# Tuning a helical minibinder against PraB

The target was PraB, the protein activator of alkane oxidation from Dyella, or possibly one domain of it: MSLTLTKALVFGSMLAAGALSASSAFAYHANPVNTTFTATGPTSMTALGVPIPCTSTFVLVTDGSGNVRVTAASFSGSRVCSDLKAMNLPWTVSISSLTIATIQGVSVTTPFGMRCAGNVGATVDNSKSEITLNGSLGTCTVNGTLSVTPTFSISN

The starting design was a 63-residue minibinder: PSRAELIQYARNLIKYIEDFQRDVRERRAREHGHGKAAEAQAAKDKRDFQLQMALLTRILELA

Here is the predicted structure of the unmutated complex.
């Protein structure tokens, strides 16, 4: 009788406390919600130590809570760029501050045999509606600045 | 990647860059492009091509 009651109380209280502590009091989110954005701009991918400049276009979508995912990506500017293929879409975006986000699970297949994959660091400038990419994609790197339309911002 | 893979990737990329340079030359001949924007784009395409080929040639020399 006593052993059964003790187990039930411990499990019940731990689950309830954990759920409450996950409140969004410190969560960062994107604005406006339930919106599709286009992020476009000059980027450079470095592969084999060789810069490959492209114009990159990403489609970003916010849900009702302001969570962001990348649902499409395309590249232009040269033949290499046009034959880059975004894989593992959609990419989830983790927002860690008013200016810092991480695009998770990014994967790009190159036409010359490499795959560039990883989590990409992004810096958001709310005043300009801009996203600056800078990070590694496995053995590749990416950098660039994207203008986001309509106006995109992070708040908490 | 292995040395052999690195060489193959470099050769594949050279082909893509050379093909693009050919496309640029053909497009310029057809369009009769002129003005500051067209000149700026042509200069950029040339700089990108020259840098890329120099780096790839160096990679193949060192591999």
């Amino acid at each position: 009788m006593s052993l059964t009651l003790t187990k039930a109380l411990v499990f019940g209280s731990m689950l309830a406390a954990g759920a409450l502590s996950a409140s969004s009091a410190f969560a960062y989110h994107a604005n406006p919600v339930n919106t599709t954005f286009t992020a476009t701009g000059p980027t450079s991918m470095t592969a084999l130590g060789v810069p490959i400049p492209c114009t990159s276009t990403f489609v970003l979508v916010t849900d009702g809570s302001g969570n962001v995912r990348v649902t499409a990506a395309s590249f232009s500017g040269s033949r290499v760029c046009s034959d880059l293929k975004a894989m593992n879409l959609p990419w989830t975006v983790s927002i860690s501050s008013l200016t810092i986000a991480t695009i998770q699970g990014v994967s790009v297949t190159t036409p010359f045999g490499m795959r560039c994959a990883g989590n990409v660091g992004a810096t958001v400038d709310n005043s300009k509606s801009e996203i600056t990419l800078n990070g590694s994609l496995g053995t590749c790197t990416v950098n660039g600045t994207l203008s986001v339309t309509p106006t995109f911002s992070i708040s908490n | 990647p292995s040395r052999a893979e690195l060489i193959q990737y470099a050769r594949n990329l050279i082909k893509y860059i050379e093909d693009f340079q050919r496309d640029v030359r053909e497009r310029r001949a057809r369009e009769h492009g002129h003005g500051k924007a067209a000149e700026a784009q042509a200069a950029k395409d040339k700089r990108d091509f020259q840098l890329q080929m120099a780096l790839l040639t160096r990679i193949l020399e060192l591999a």

The site combined a hydrophobic patch (target Leu48, Val50, Ile52, Phe112 and Met114) with a more polar area around target Arg79 and Asp83. On the binder's first helix, Tyr9 and Leu13 met the patch, while Tyr16, Asp19, Phe20 and Asp23 gathered around Arg79. Its second helix reached the patch through Leu55, Leu56 and Ile59.

All structures and outcomes here are computed predictions, not assay results. Each trial mutated the binder and compared it with the baseline, the best design up to that point.

## Trial 1: F20R

F20R was a large predicted regression from the baseline. Binder Phe20 had rested against target Ser78 and Arg79, and the variant could not be docked reliably. Placing one positive charge beside another may have caused repulsion.

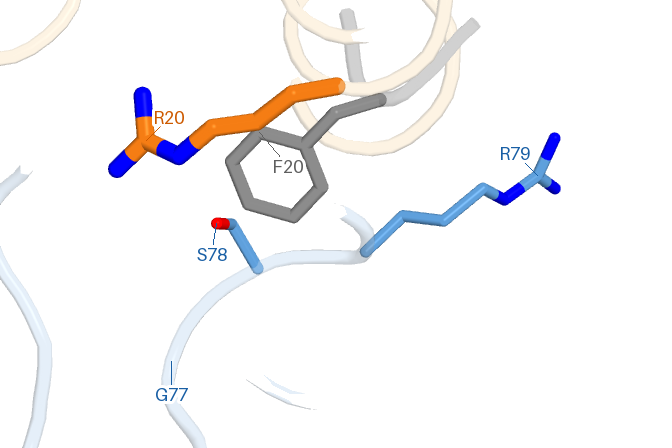
F20R near target Gly77, Ser78 and Arg79, with the old side chain in gray, the new one in orange and target residues in blue. In every panel, a dashed line is a polar contact in that particular model; the text goes by what most predictions agree on, which may be fewer bonds.

## Trial 2: Y9F + D19N

With Y9F + D19N introduced, the predicted verdict was impairment. Binder Phe9 kept the tyrosine's contacts with target Leu48, Phe112, Gly113 and Met114, but neutral Asn19 lost the aspartate's salt bridge to target Arg79. That loss was a plausible cost in this pose, though neither mutation was tested alone.

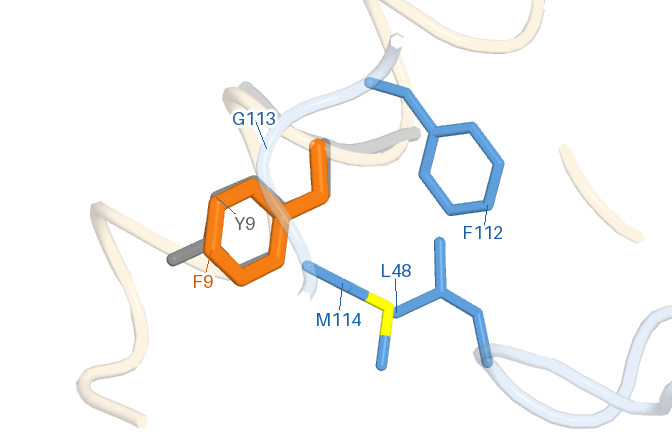
Y9F beside target Leu48, Phe112, Gly113 and Met114.

## Trial 3: Y9G + L55V

After Y9G + L55V, the binder likely bound far more loosely, and its placement became uncertain. Glycine removed the ring facing target Phe112 and Met114, while valine shortened the side chain reaching target Val50. Both sacrificed hydrophobic surface, and both suit helices less well.

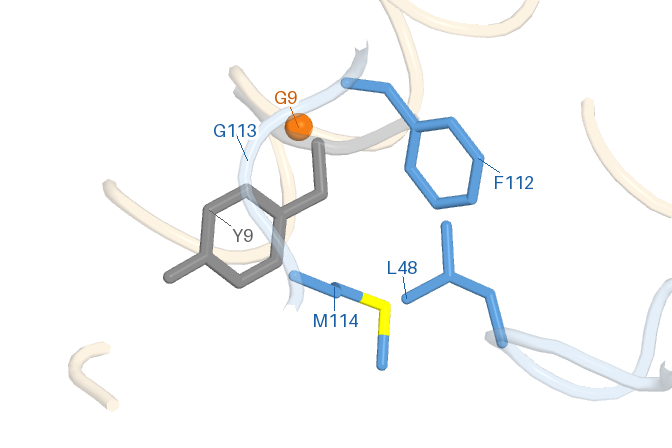
Y9G overlaid on the baseline pose, with target Leu48, Phe112, Gly113 and Met114.

## Trial 4: F20T + L55Y

F20T + L55Y marked a steep computed step backward, with no dependable model of the complex. Threonine offered target Arg79 less surface than phenylalanine had, and tyrosine may have crowded the space where binder Leu55 met target Val50.

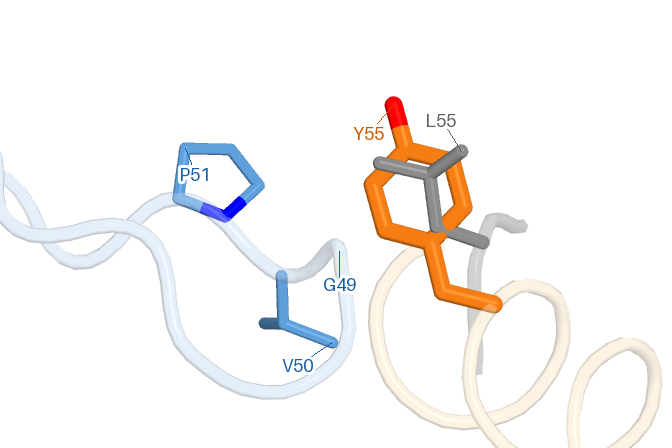
L55Y near target Gly49, Val50 and Pro51.

## Trial 5: L13I + F20Y

For L13I + F20Y, the forecast was severe impairment, and no convincing pose emerged. Binder Leu13 had nestled among target Val50, Ile52 and Phe112, where isoleucine's branch near the backbone might fit poorly. Tyr20 added a hydroxyl to the ring that had faced target Arg79. This trial could not separate their effects.

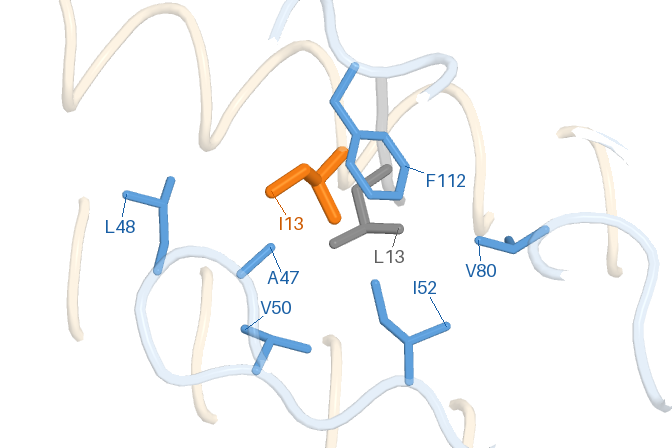
L13I among target Leu48, Val50, Ile52, Val80 and Phe112.

## Trial 6: F20T

After F20T alone, predicted binding was much weaker. Binder Thr20 still touched target Arg79 but lost Ser78, and a new contact between binder Arg27 and target Gly77 did not compensate. Threonine was probably too small here, which could also account for trial 4.

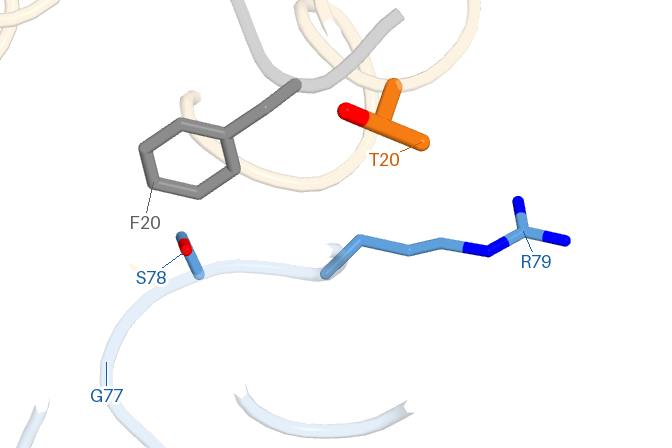
F20T beside target Gly77, Ser78 and Arg79.

## Trial 7: L6F + L56I

L6F + L56I was a major predicted regression. Binder Phe6 settled against target Leu48, which Leu6 had only grazed, and Ile56 kept the leucine's contact with target Val50. Binder Tyr9 even gained a hydrogen bond to the backbone of target Gly113. These contacts did not explain the decline.

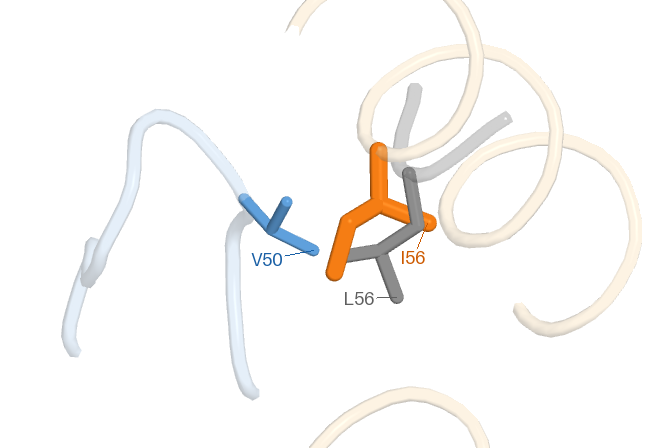
L56I next to target Val50.

## Trial 8: L13M + L56Y

With L13M + L56Y, the computed verdict was heavy impairment, without a trustworthy pose. Both binder leucines had touched target Val50. Longer, more flexible methionine or bulkier tyrosine may have disturbed that shared fit.

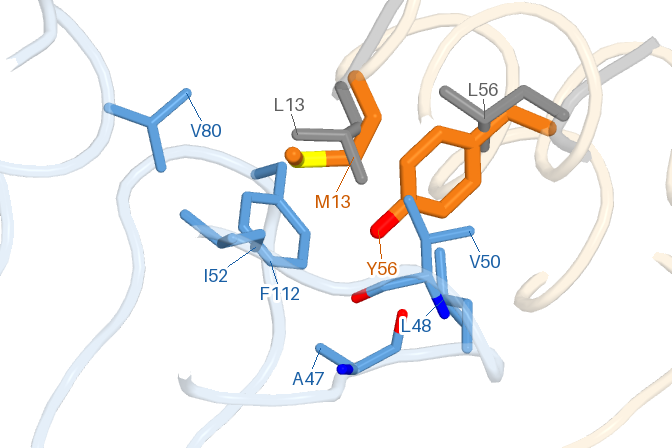
L13M + L56Y overlaid on the baseline pose, with target Leu48, Val50, Ile52 and Phe112.

## Trial 9: F20Y

After F20Y alone, the binder likely bound about as before, and the baseline stayed. Binder Tyr20 met target Ser78 and Arg79 just as phenylalanine had. The hydroxyl seemed harmless, making L13I the likelier source of trouble in trial 5.

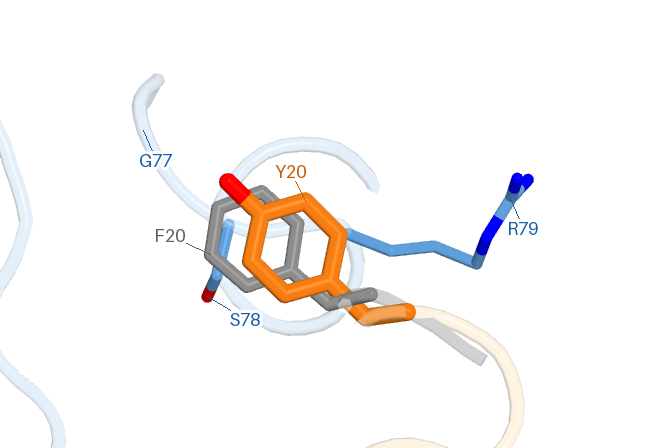
F20Y beside target Gly77, Ser78 and Arg79.

## Trial 10: A10M + L51A

A10M + L51A fell far behind the baseline in the prediction and could not be placed with confidence. Binder Ala10 and Leu51 had only brushed target Leu48 and Pro51, respectively. Such light contacts explained little, so the mutations may have upset the binder's own packing.

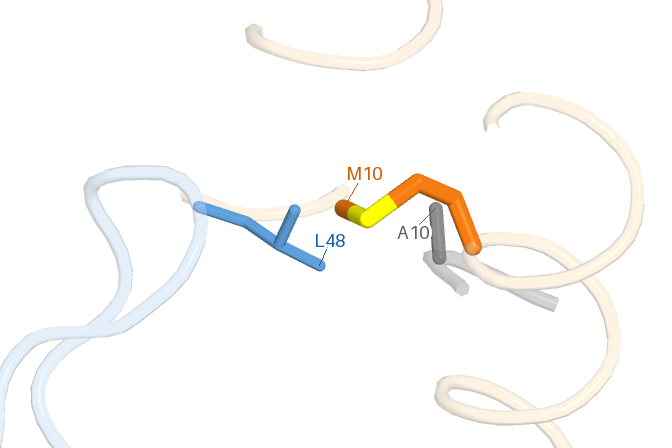
A10M overlaid on the baseline pose, near target Leu48.

## Trial 11: Y9F + K15P

Once Y9F + K15P was introduced, the predicted verdict was improvement, and both mutations entered the baseline. Lacking the hydroxyl, binder Phe9 traded target Gly113 for Ala47 and Val50 while keeping Leu48, Phe112 and Met114. Binder Leu51 also engaged target Pro51. Meanwhile, binder Asn12 lost its hydrogen bond to the backbone of target Phe112, and binder Asp23 lost its salt bridge to target Arg79.

Neither lysine nor proline at position 15 held a lasting target contact. Proline tends to bend helices and may have adjusted the fit, but since Y9F also appeared in trial 2, neither mutation could be credited alone.

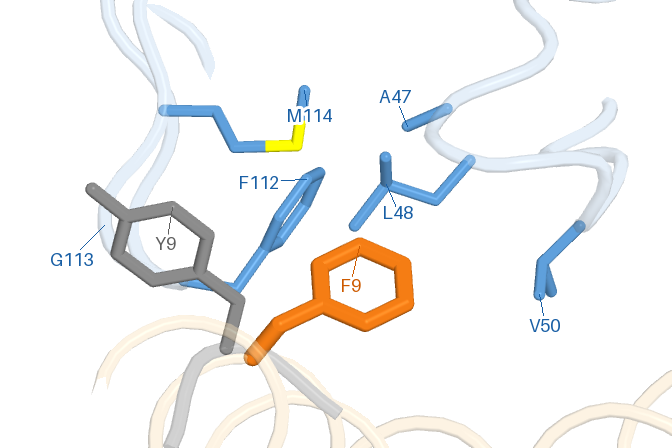
Y9F among target Ala47, Leu48, Val50, Phe112, Gly113 and Met114.

## Trial 12: L6S + L55R

After L6S + L55R, the binder likely bound much more weakly. Binder Ser6, like the leucine, only skimmed target Leu48. Arg55 kept contact with target Val50 and added a hydrogen bond to the backbone of Gly49, while binder Gln52 reached target Pro51. Bringing a charge onto the hydrophobic patch may have outweighed those gains.

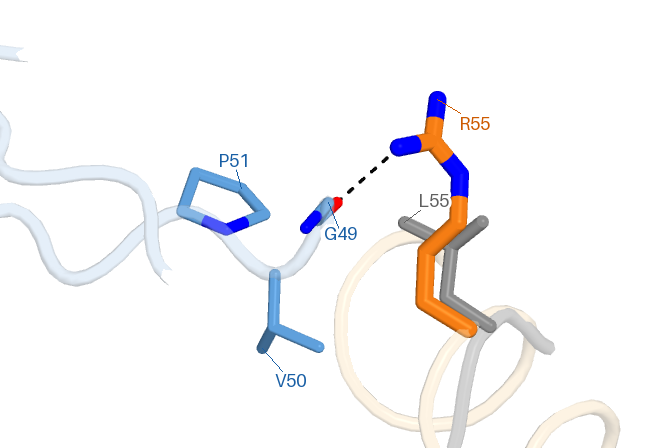
L55R near target Gly49, Val50 and Pro51.

## Trial 13: F49L

F49L was a predicted improvement and joined the baseline. Neither side chain at binder position 49 stayed in contact with the target, yet the pose moved. Binder Phe9 left target Ala47, Leu48 and Val50 and regained Gly113. Binder Asn12 recovered its hydrogen bond to the backbone of target Phe112, and binder Tyr16 formed one to the backbone of target Arg79. The effect was presumably indirect, perhaps through how the binder's helices fitted together.

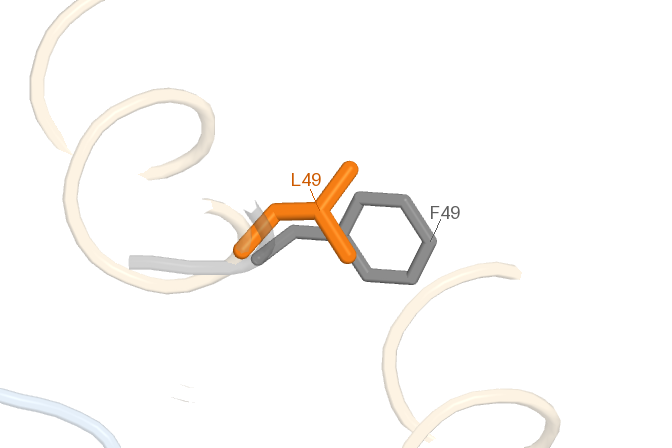
F49L with the previous binder overlaid on the new pose and no target residue close enough to draw.

## Trial 14: D19N + E61Q

With D19N + E61Q, the forecast was stronger binding, and both mutations were carried forward. Each replaced an acid with a neutral amide, at positions without persistent target contact before or after. Unlike in trial 2, binder Asp19 had no salt bridge left to lose. Binder Leu55 gained contact with target Ile52, and binder Ile59 with target Leu48, though the link to either mutation was unclear.

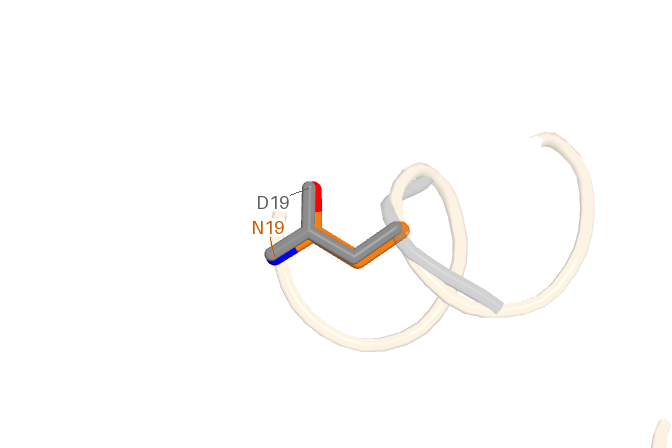
D19N, with no target residue close enough to draw.

## Trial 15: F20H + Q52M

After F20H + Q52M, predicted binding was about the same, so neither was kept. Binder His20 preserved the ring's contact with target Arg79 and added a hydrogen bond. Met52 leaned on that arginine, which Gln52 had only grazed. Binder Asp48 also reached it, but binder Tyr16 stopped resting against it, so gains and losses may have cancelled.

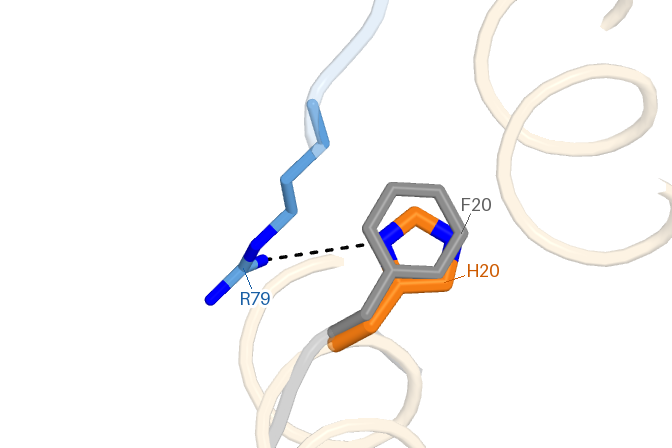
F20H beside target Arg79.

## Trial 16: K44Q + I59F

K44Q + I59F was a large computed regression that left the pose unresolved. Binder Lys44, whose charge was removed, had sat at the fringe of target Gly77 and Ser78. Binder Ile59 had fitted against target Leu48 and Phe112, where a rigid ring may have been too bulky, though the pairing left that unproven.

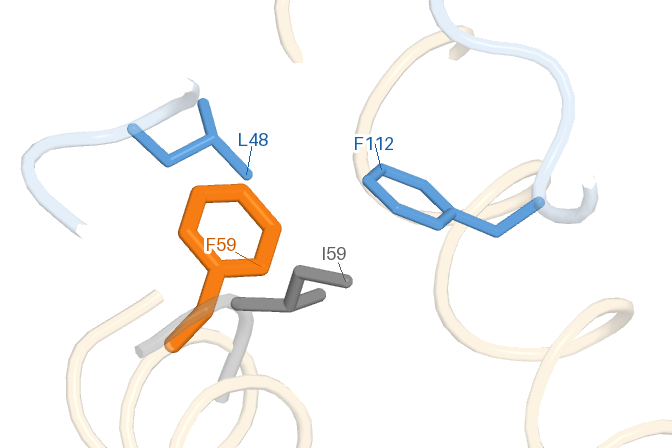
I59F overlaid on the baseline pose, with target Leu48 and Phe112.

## Trial 17: L55Q

For L55Q, the predicted verdict was severe impairment. Binder Leu55 had touched target Val50, Ile52 and Phe112, whereas Gln55 met only Gly49 and Val50. The pose shifted, returning binder Phe9 toward target Ala47, Leu48 and Val50 and breaking the hydrogen bonds from binder Asn12 and Tyr16 to the target backbone. A polar amide apparently could not replace leucine's snug hydrophobic fit.

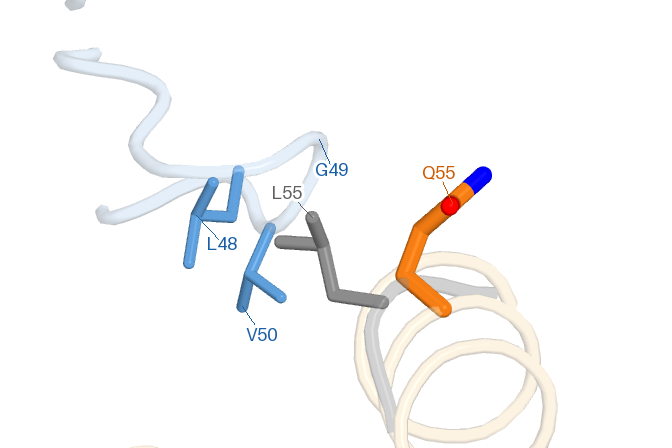
L55Q with the previous binder overlaid on the new pose, near target Leu48, Gly49 and Val50.

## Trial 18: F20L + R58K

After F20L + R58K, the binder likely bound much as before, and the baseline stood. Binder Leu20 still covered target Arg79, suggesting that a ring was optional. Lys58 kept contact with target Leu48 and Val50 but lost the arginine's hydrogen bond to the Leu48 backbone. Binder Asp48 and Gln52 picked up target Arg79 and Val80, respectively, while binder Leu55 lost target Ile52.

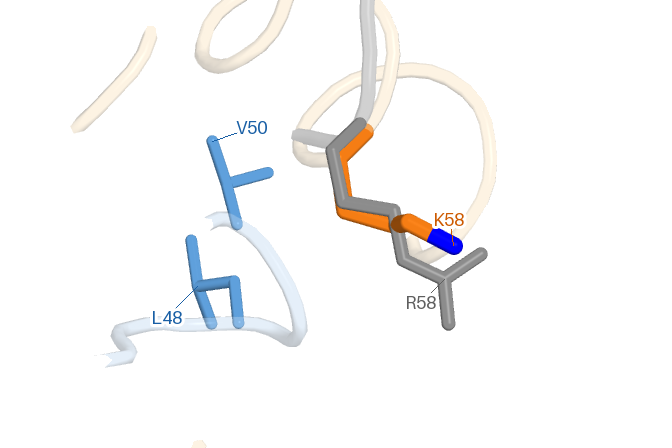
R58K beside target Leu48 and Val50.

## Trial 19: L13A + R58H

L13A + R58H was a sharp predicted regression, with no reliable docking. Alanine removed most of the side chain that had met target Phe112, and histidine lacked the long stem that binder Arg58 had laid across target Leu48 and Val50. Either loss could have mattered.

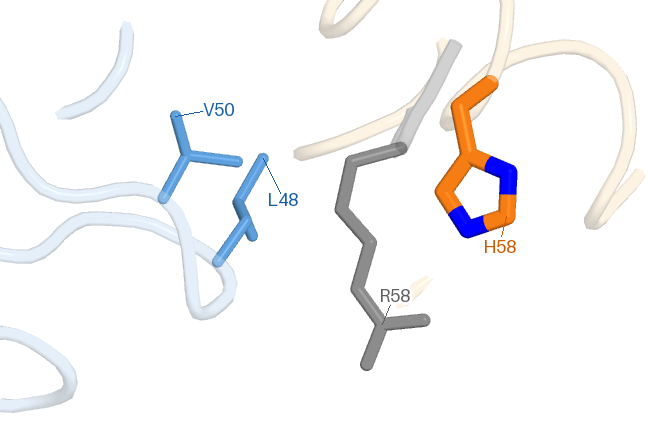
R58H overlaid on the baseline pose, with target Leu48 and Val50.

## The final design

The best design came from trial 14 and carried Y9F + K15P + D19N + F49L + E61Q: PSRAELIQFARNLIPYIENFQRDVRERRAREHGHGKAAEAQAAKDKRDLQLQMALLTRILQLA

It was predicted to bind far better than the start, with a confidently modelled interface. Of its mutated residues, only Phe9 made sustained contact with the target.

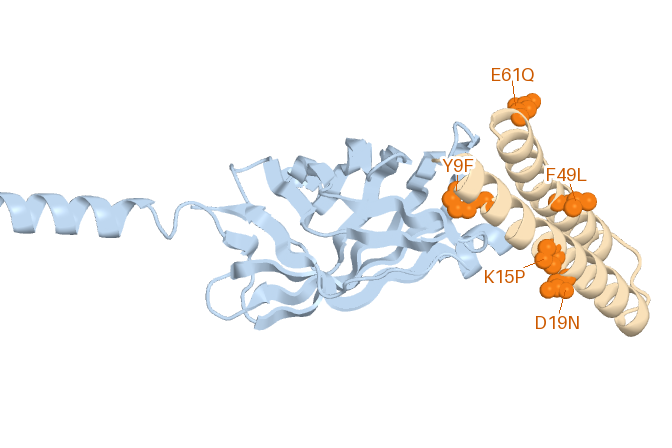
The final complex, with the target in pale blue, the binder in pale orange and side chains that differ from the start as orange spheres.

## What PraB wants from a binder

The predictions favored hydrophobic side chains over target Leu48, Val50, Ile52, Phe112 and Met114: a ring at binder position 9, leucines at 13 and 55, and isoleucine at 59, with Leu51 and Leu62 alongside. Every variant altering 13, 55 or 59 fared far worse, although only L55Q was tested alone. At 58, a long arginine or lysine side chain suited the patch's edge.

Around target Arg79, the predictions favored a sizeable, uncharged residue at binder position 20. Phenylalanine and tyrosine served, as did histidine and leucine in paired mutations. The final model also had binder Asp23 in a salt bridge with Arg79, Tyr16 hydrogen-bonded to target Asp83 and the Arg79 backbone, and Asn12 bonded to the backbone of target Phe112. Those positions were never mutated, so their importance was inferred from structure alone.

Positions away from the interface were worth exploring, as F49L showed, and extra contacts did not guarantee a better prediction. The computed results argued against arginine or threonine at 20, polar or charged residues at 55, and reshaping the aliphatic side chains that met the hydrophobic patch.